User: An arginine sits in a loop of the bacterial MbtH domain protein, next to a strand bearing a tryptophan. What does an antibody Fv need to bind there?

The target sequence is: MNNPFDNESGEFVVLINDEGQHSLWPTFRETPKGWRIAFGEGGRSRAECLGYIEQAWTDIRPLSLRA

The starting Fv is: VH: QVQLVQSGAEVKKPGASVKVSCKASGYTFPISLIHWVRQAPGQGLEWMGEIVYNEGSTNYNEKFKSRVTMTRDTSTSTVYMELSSLRSEDTAVYYCAREDGILEMILWGQGTTVTVSS VL: DIQMTQSPSSLSASVGDRVTITCRASQGISSFLAWYQQKPGKAPKLLIYSASSLQTGVPSRFSGSGSGTDFTFTISSLQPEDIATYYCQQLRSISWTFGQGTKLEIK

A model of the two together, with the target as the first chain:
Amino acid sequence: MNNPFDNESGEFVVLINDEGQHSLWPTFRETPKGWRIAFGEGGRSRAECLGYIEQAWTDIRPLSLRA
Amino acid sequence: QVQLVQSGAEVKKPGASVKVSCKASGYTFPISLIHWVRQAPGQGLEWMGEIVYNEGSTNYNEKFKSRVTMTRDTSTSTVYMELSSLRSEDTAVYYCAREDGILEMILWGQGTTVTVSS
Amino acid sequence: DIQMTQSPSSLSASVGDRVTITCRASQGISSFLAWYQQKPGKAPKLLIYSASSLQTGVPSRFSGSGSGTDFTFTISSLQPEDIATYYCQQLRSISWTFGQGTKLEIK
Repeated sequence: MNNPFDNESGEFVVLINDEGQHSLWPTFRETPKGWRIAFGEGGRSRAECLGYIEQAWTDIRPLSLRA
Repeated sequence: QVQLVQSGAEVKKPGASVKVSCKASGYTFPISLIHWVRQAPGQGLEWMGEIVYNEGSTNYNEKFKSRVTMTRDTSTSTVYMELSSLRSEDTAVYYCAREDGILEMILWGQGTTVTVSS
Repeated sequence: DIQMTQSPSSLSASVGDRVTITCRASQGISSFLAWYQQKPGKAPKLLIYSASSLQTGVPSRFSGSGSGTDFTFTISSLQPEDIATYYCQQLRSISWTFGQGTKLEIK
């Protein structure tokens, strides 16, 4: 959806790396190497992105060690 | 507390190069960017470029792109800015500034005075 | 590059006065704008980030407002220690740009 009214005014996404670490990130910056978008494609508020991180990053075990 | 400590003052002749260091301590962010900003005597602030500390990629102001190189050494938590082919107009205080990738936690080093004179 | 036009270039005010400095961006920068205080011989000190968010440890007499292209920095009651040069900065683009500065003096 490209309708600006479908989304709250937001300038952030959530990035994730292969170790399951999460970070807030501005939508207009080039994504750093080793990271990809996990949440908020098209932009979300800082608060929404932090809320996602709080829920999503609750298991500190690296993904590679889960049986 | 996070601190940025820069190398000491430099006096150079035209045509020389200068390499300024910026050492971070107490860093805890998963992503960090270091910017370099200079200020000529009595003048405003001029952005020179940035380096992504995590992976070393850089973006330079077009004005300096042919003469500036930014590097980092993760083993010593230090970034470097090297400016070559110095001119008298390059006389300035050079600041490093660190931010957390989201442009909110901007902390500045104390500055490094570079004087270019014959 | 996004140009930042800061106004006024200098101003003189009395202790207790309300001081207002404005900054206009040549194109929309959302709220990616910072305000700095710089005293002679010192590095710039961040006062306001994200246009209106007060940095930790900064007195509450400092505030910022605006979004898009027009931004305002206010000192609600000027103090003698507020003598400095003030800069706005856009952080919306890869290349940071600063306003030319506002030199604030106490009369």

Expert: That arginine is R29 and the tryptophan is W25. Every structure and outcome here is a computed prediction, not a laboratory measurement. Binder residues carry HC (heavy chain) or LC (light chain), target residues have no prefix, and numbering is sequential along each chain.

User: LC L91, in CDR-L3, only grazes F28. Does LC L91N help or hurt?

Expert: Neither, by prediction. Asparagine also grazes F28, so this marginal contact may not need a hydrophobic side chain. The Fv repositions, and the starting design stays.

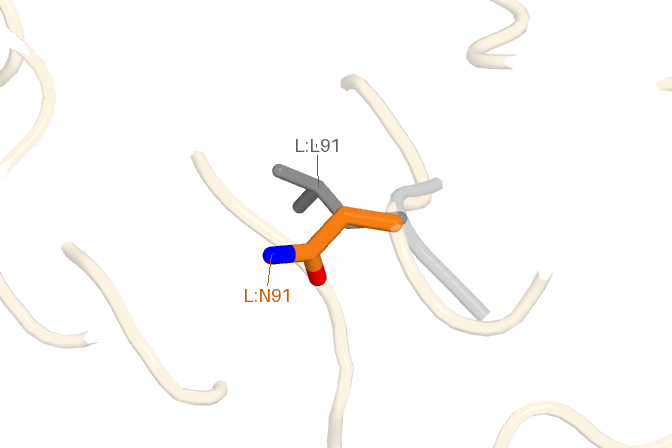
LC L91N with the old binder overlaid on the new pose and no target residue near enough to draw; close-ups show old side chains gray, new ones orange and target residues blue. Only one of the repeated predictions is pictured each time, with dashes for its possible hydrogen bonds; the text goes by what most predictions agree on, which may be fewer bonds.

User: HC L103, in CDR-H3, rests against F28 and R29. What's the likely effect of HC L103I?

Expert: Likely no real change in binding, so leucine stays. In an altered pose, isoleucine meets F12 and P26, perhaps trading one nonpolar patch for another.

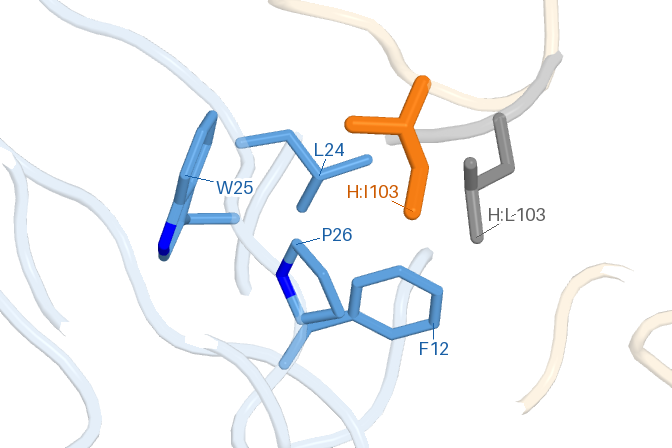
HC L103I near F12, L24, W25 and P26, with the old binder overlaid on the new pose.

User: HC G101 hydrogen-bonds to R29 through its backbone. Give a verdict on HC G101S: tighter, looser or the same?

Expert: The same, as modelled, and it is not kept. Serine merely brushes S23 and L24. The Fv moves and HC E99 loses its salt bridge to R29, but HC L33 and LC I94 now touch that arginine, which may compensate.

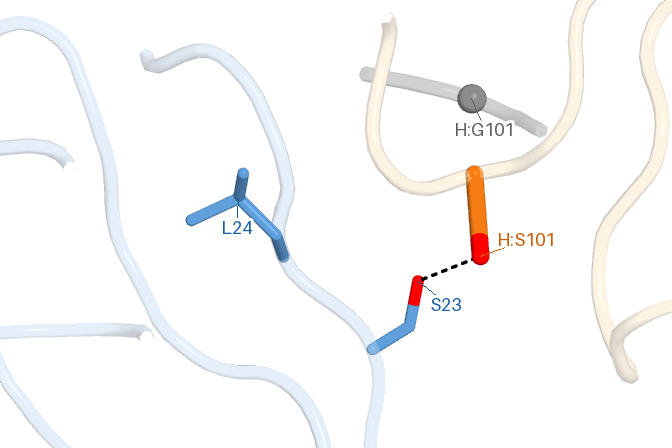
HC G101S near S23 and L24, with the old binder overlaid on the new pose.

User: HC I31 lies against W25 and W35, HC I102 against L24, and LC S30 just reaches E11. Would a mutant with HC I31F, HC I102M and LC S30Q improve our hit?

Expert: No, it's a predicted lateral move, and none is kept. Phenylalanine keeps both tryptophans and adds S23 and P32, methionine keeps L24, and glutamine settles against E11. Extra contact need not bring a gain.

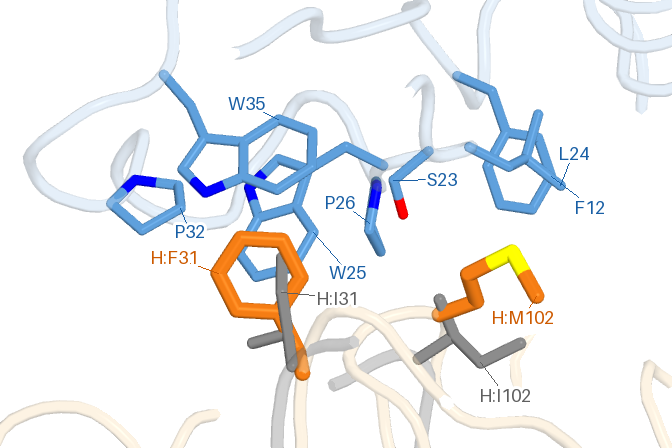
HC I31F and HC I102M with F12, S23, L24, W25, P26, P32 and W35.

User: HC L33 also touches W25. Characterise the combined effect of HC L33E, HC I31Q beside the tryptophans and LC S30G near E11.

Expert: Strongly unfavourable: predicted binding suffers, and no reliable pose emerges. Polar groups may suit the tryptophan surface poorly, though the substitutions cannot be judged separately.

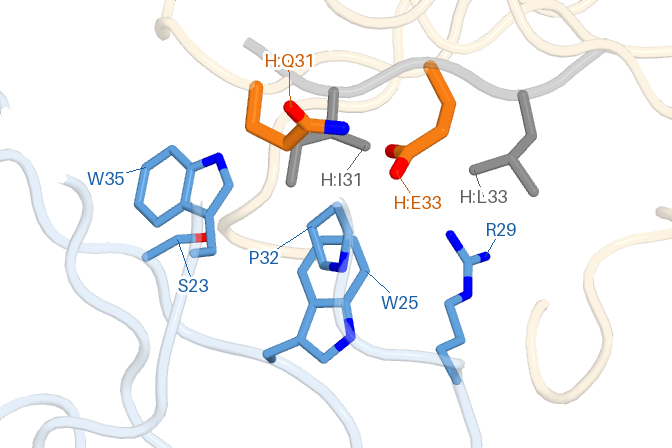
HC I31Q and HC L33E with S23, W25, R29, P32 and W35.

User: Does LC S30M alone, at that faint E11 contact in CDR-L1, help or hurt?

Expert: Neither, in the prediction, so serine stays. Methionine lies against E11 but offers nothing to its charge, and contacts elsewhere are both gained and lost.

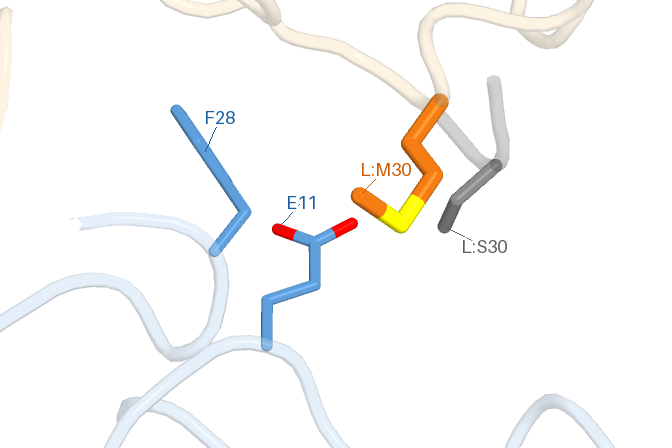
LC S30M with E11 and F28.

User: What's the likely effect of HC L103M, replacing the leucine against F28 and R29?

Expert: Likely no real change in binding, and leucine stays. Methionine finds no lasting contact, but LC S50 gains a hydrogen bond to R46 and LC I94 meets R29, possibly offsetting that.

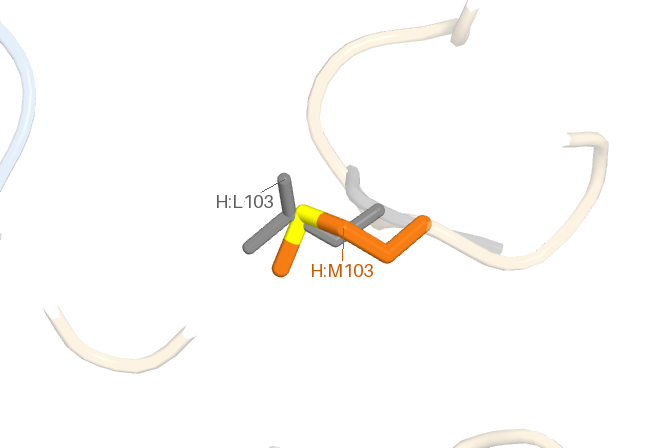
HC L103M with the old binder overlaid on the new pose and no target residue near enough to draw.

User: HC E50, in CDR-H2, forms a salt bridge with R29. Is HC E50Y tighter, looser or the same?

Expert: Tighter, by prediction, and it becomes the best design so far. Tyrosine only skims P32 and K33, but the Fv reseats, bringing HC F29 against S23, L50 and I53. The gain probably comes from this new arrangement more than from the ring's own contacts. HC E99 still pairs with R29, so the lost acid may be dispensable.

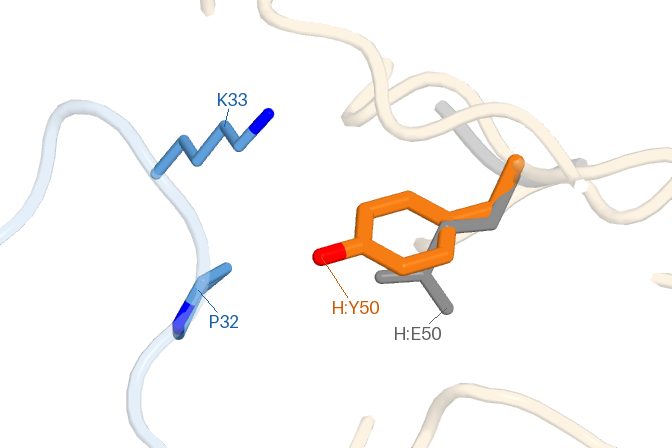
HC E50Y near P32 and K33, with the old binder overlaid on the new pose.

User: HC L103 now touches F5, F28 and R29. Would swapping the best design so far for the HC L103G mutant improve our hit?

Expert: No, it's a large predicted setback. Glycine hardly reaches R29, and the Fv moves, taking HC F29 off S23, L50 and I53. Since methionine loses its contacts without cost in the starting design, glycine's flexibility may matter as much as the missing bulk.

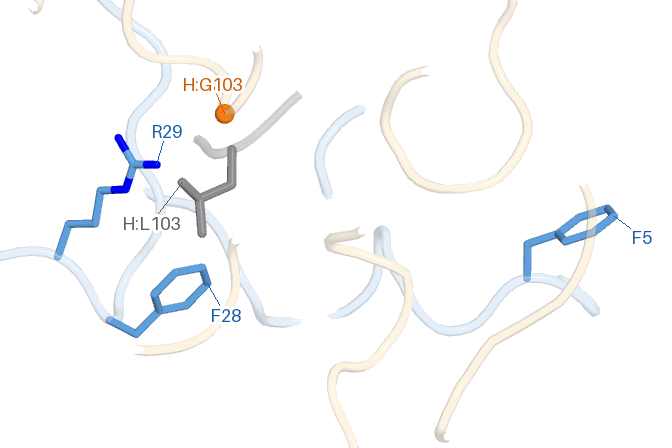
HC L103G with F5, F28 and R29.

User: HC D100 has no lasting contact, LC S93 hydrogen-bonds to E30, and LC S95 brushes E30. Characterise HC D100Y with LC S93N and LC S95D.

Expert: Strongly unfavourable for predicted binding, with no trustworthy pose. The new aspartate may repel E30, but either of the other substitutions could be responsible.

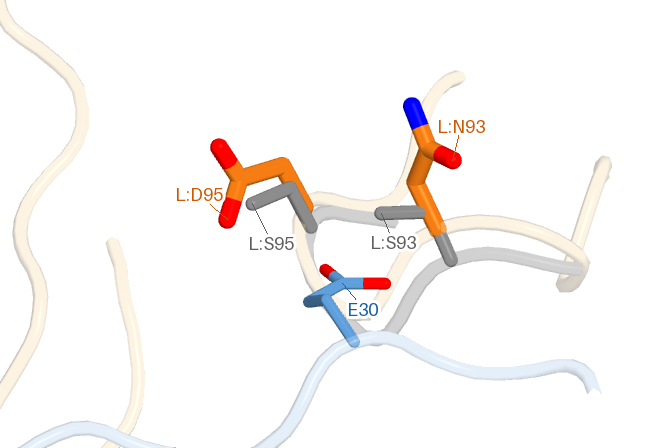
LC S93N and LC S95D near E30, with the mutant overlaid on the earlier design's pose.

User: With HC Y50 present and HC L103 against F5, F28 and R29, does HC L103I help or hurt?

Expert: Neither, as computed, so leucine stays. Isoleucine keeps F28 and R29 without F5, suggesting that a similar hydrophobic side chain suffices.

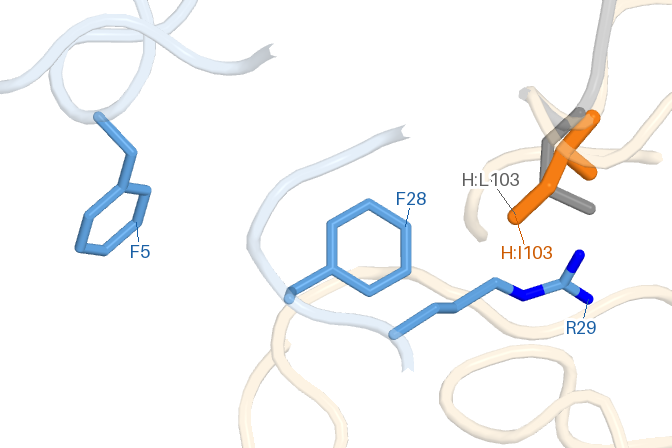
HC L103I with F5, F28 and R29.

User: HC I106, in CDR-H3, makes no persistent target contact. What's the likely effect of HC I106T?

Expert: Likely a large loss in binding. Threonine makes none either, yet the Fv moves, HC F29 leaves L50 and I53, and HC I31 loses a backbone hydrogen bond to S23. Direct contacts cannot explain this; isoleucine may support the loop's shape.

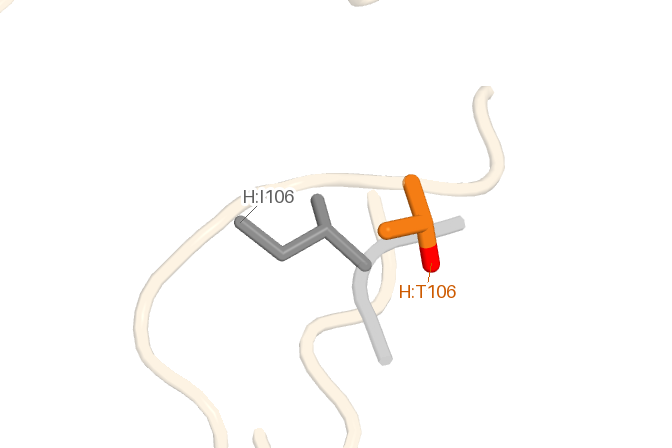
HC I106T with the old binder overlaid on the new pose and no target residue near enough to draw.

User: HC Y50 skims P32 and K33, HC V52 touches W35, and the LC L91 backbone bonds to R29. Are HC Y50Q, HC V52I and LC L91A together tighter, looser or the same?

Expert: Much looser, as modelled. Neither new HC residue holds a contact, alanine only grazes F28 and R29, and HC F29 loses S23, L50 and I53. The arrangement that comes with tyrosine seems undone, though no single substitution can be blamed.

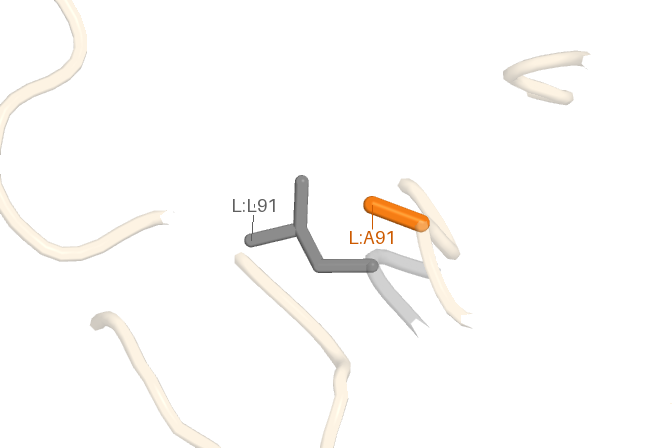
LC L91A with the old binder overlaid on the new pose and no target residue near enough to draw.

User: HC P30 grazes S23, HC V52 touches W35, and HC E55 lies against N17 and W35, hydrogen-bonding to the latter. Would a mutant with HC P30I, HC V52L and HC E55D improve our hit?

Expert: Yes, a predicted improvement, and all three join HC E50Y in the best design so far. Isoleucine brushes S23 and L24, leucine spans P32 and W35, and the shorter aspartate keeps only the hydrogen bond to W35. A better fit around that tryptophan is plausible, but the credit cannot be divided. HC F29 loses S23 and L50, so those contacts appear dispensable.

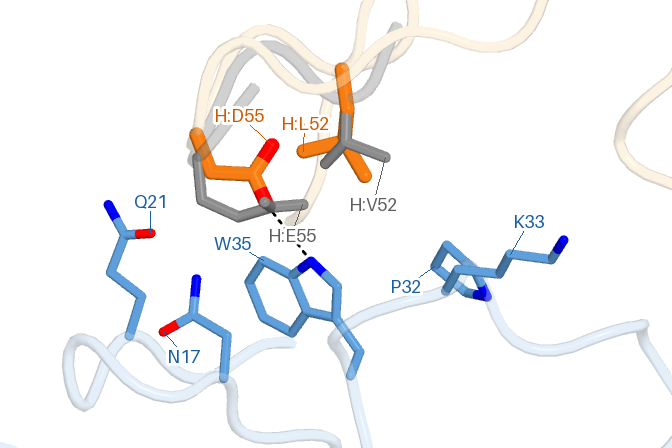
HC E55D and HC V52L with N17, Q21, P32, K33 and W35.

User: HC G101 and LC L91 both bond to R29 through their backbones. LC R92 lies against F28 and bonds to the backbones of F28 and E30. Characterise HC G101Y with LC L91W and LC R92F.

Expert: Strongly unfavourable: predicted binding drops. Tyrosine covers L24, W25 and P26 and bonds to R29 and R46, and tryptophan keeps its backbone bond. However, phenylalanine retains only the F28 packing, and HC L52 and HC D55 leave W35. The bulky rings may push the Fv out of register.

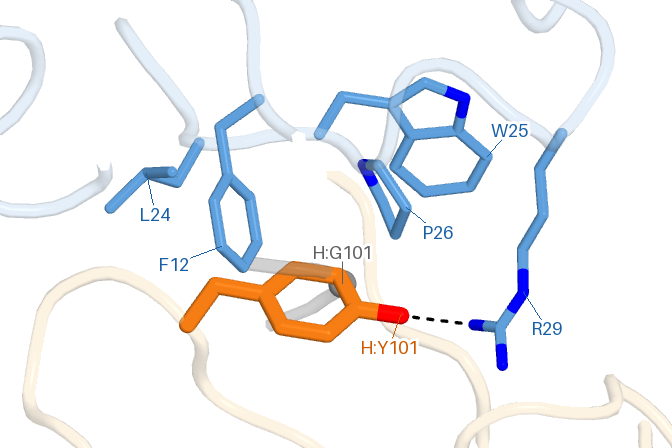
HC G101Y near F12, L24, W25, P26 and R29, with the old binder overlaid on the new pose.

User: HC L103 now touches just R29, LC L91 bonds to R29, and LC S93 bonds to E30. Do HC L103I, LC L91F and LC S93L together help or hurt?

Expert: They hurt badly, by prediction. Phenylalanine keeps the bond and leans on R29, but isoleucine loses contact, leucine cannot replace serine's hydrogen bond, and HC I102 leaves F12, L24 and W25. HC L103I alone is neutral in earlier designs, which casts suspicion on the LC substitutions or the combination.

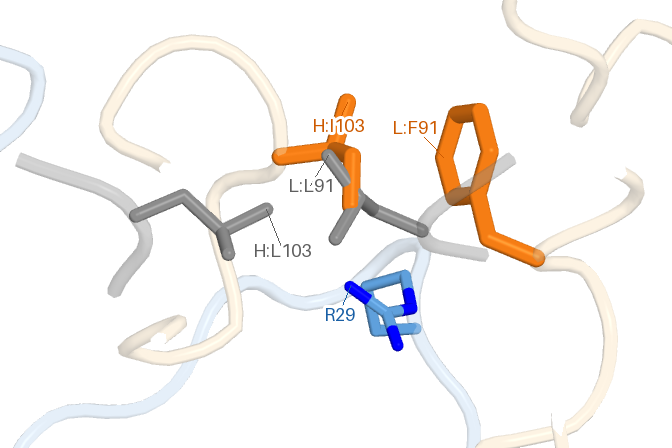
LC L91F and HC L103I with R29.

User: HC F29, in CDR-H1, now rests against W57. What's the likely effect of HC F29H?

Expert: Likely no real change in binding, so phenylalanine stays. Histidine lightly touches H22, S23, W57 and I60, suggesting that this spot tolerates a more polar ring.

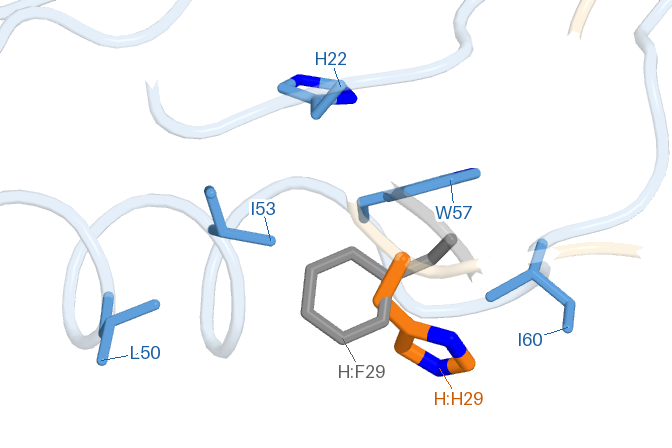
HC F29H with H22, L50, I53, W57 and I60.

User: Which design comes out best overall?

Expert: The one with HC P30I, E50Y, V52L and E55D and an unchanged LC. It is predicted to bind far better than the start, with moderate confidence in its interface.

Its sequence is: VH: QVQLVQSGAEVKKPGASVKVSCKASGYTFIISLIHWVRQAPGQGLEWMGYILYNDGSTNYNEKFKSRVTMTRDTSTSTVYMELSSLRSEDTAVYYCAREDGILEMILWGQGTTVTVSS VL: DIQMTQSPSSLSASVGDRVTITCRASQGISSFLAWYQQKPGKAPKLLIYSASSLQTGVPSRFSGSGSGTDFTFTISSLQPEDIATYYCQQLRSISWTFGQGTKLEIK

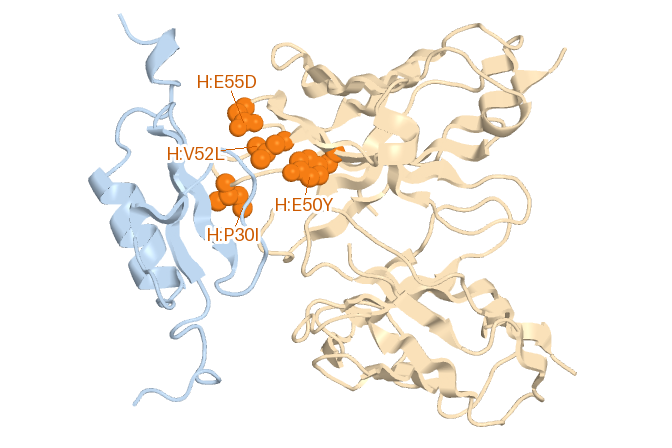
The whole final complex, with the target pale blue, the binder pale orange and side chains that differ from the start as orange spheres.

User: What does this target want from a binder?

Expert: The predictions favor meeting R29 with an acid at HC 99 and backbone hydrogen bonds from HC G101 and LC L91, while HC E104 pairs with R46. They favor hydrophobic side chains at HC 31, HC 52, HC 102 and LC 94 over the surface formed by L24, W25, P32 and W35, with HC D55 bonding to W35. Along F28 to E30, they favor the ring of LC F32 and the hydrogen bonds of LC R92 and LC S93.

They also favor tyrosine over glutamate at HC 50, leucine or isoleucine at HC 103, and isoleucine at HC 106 despite its lack of contact. The clearest things to avoid are HC L103G and HC I106T. With less certainty, because they appear only in combinations, the predictions also disfavor polar residues against the tryptophans, an acid beside E30, and several bulky rings crowded around R29.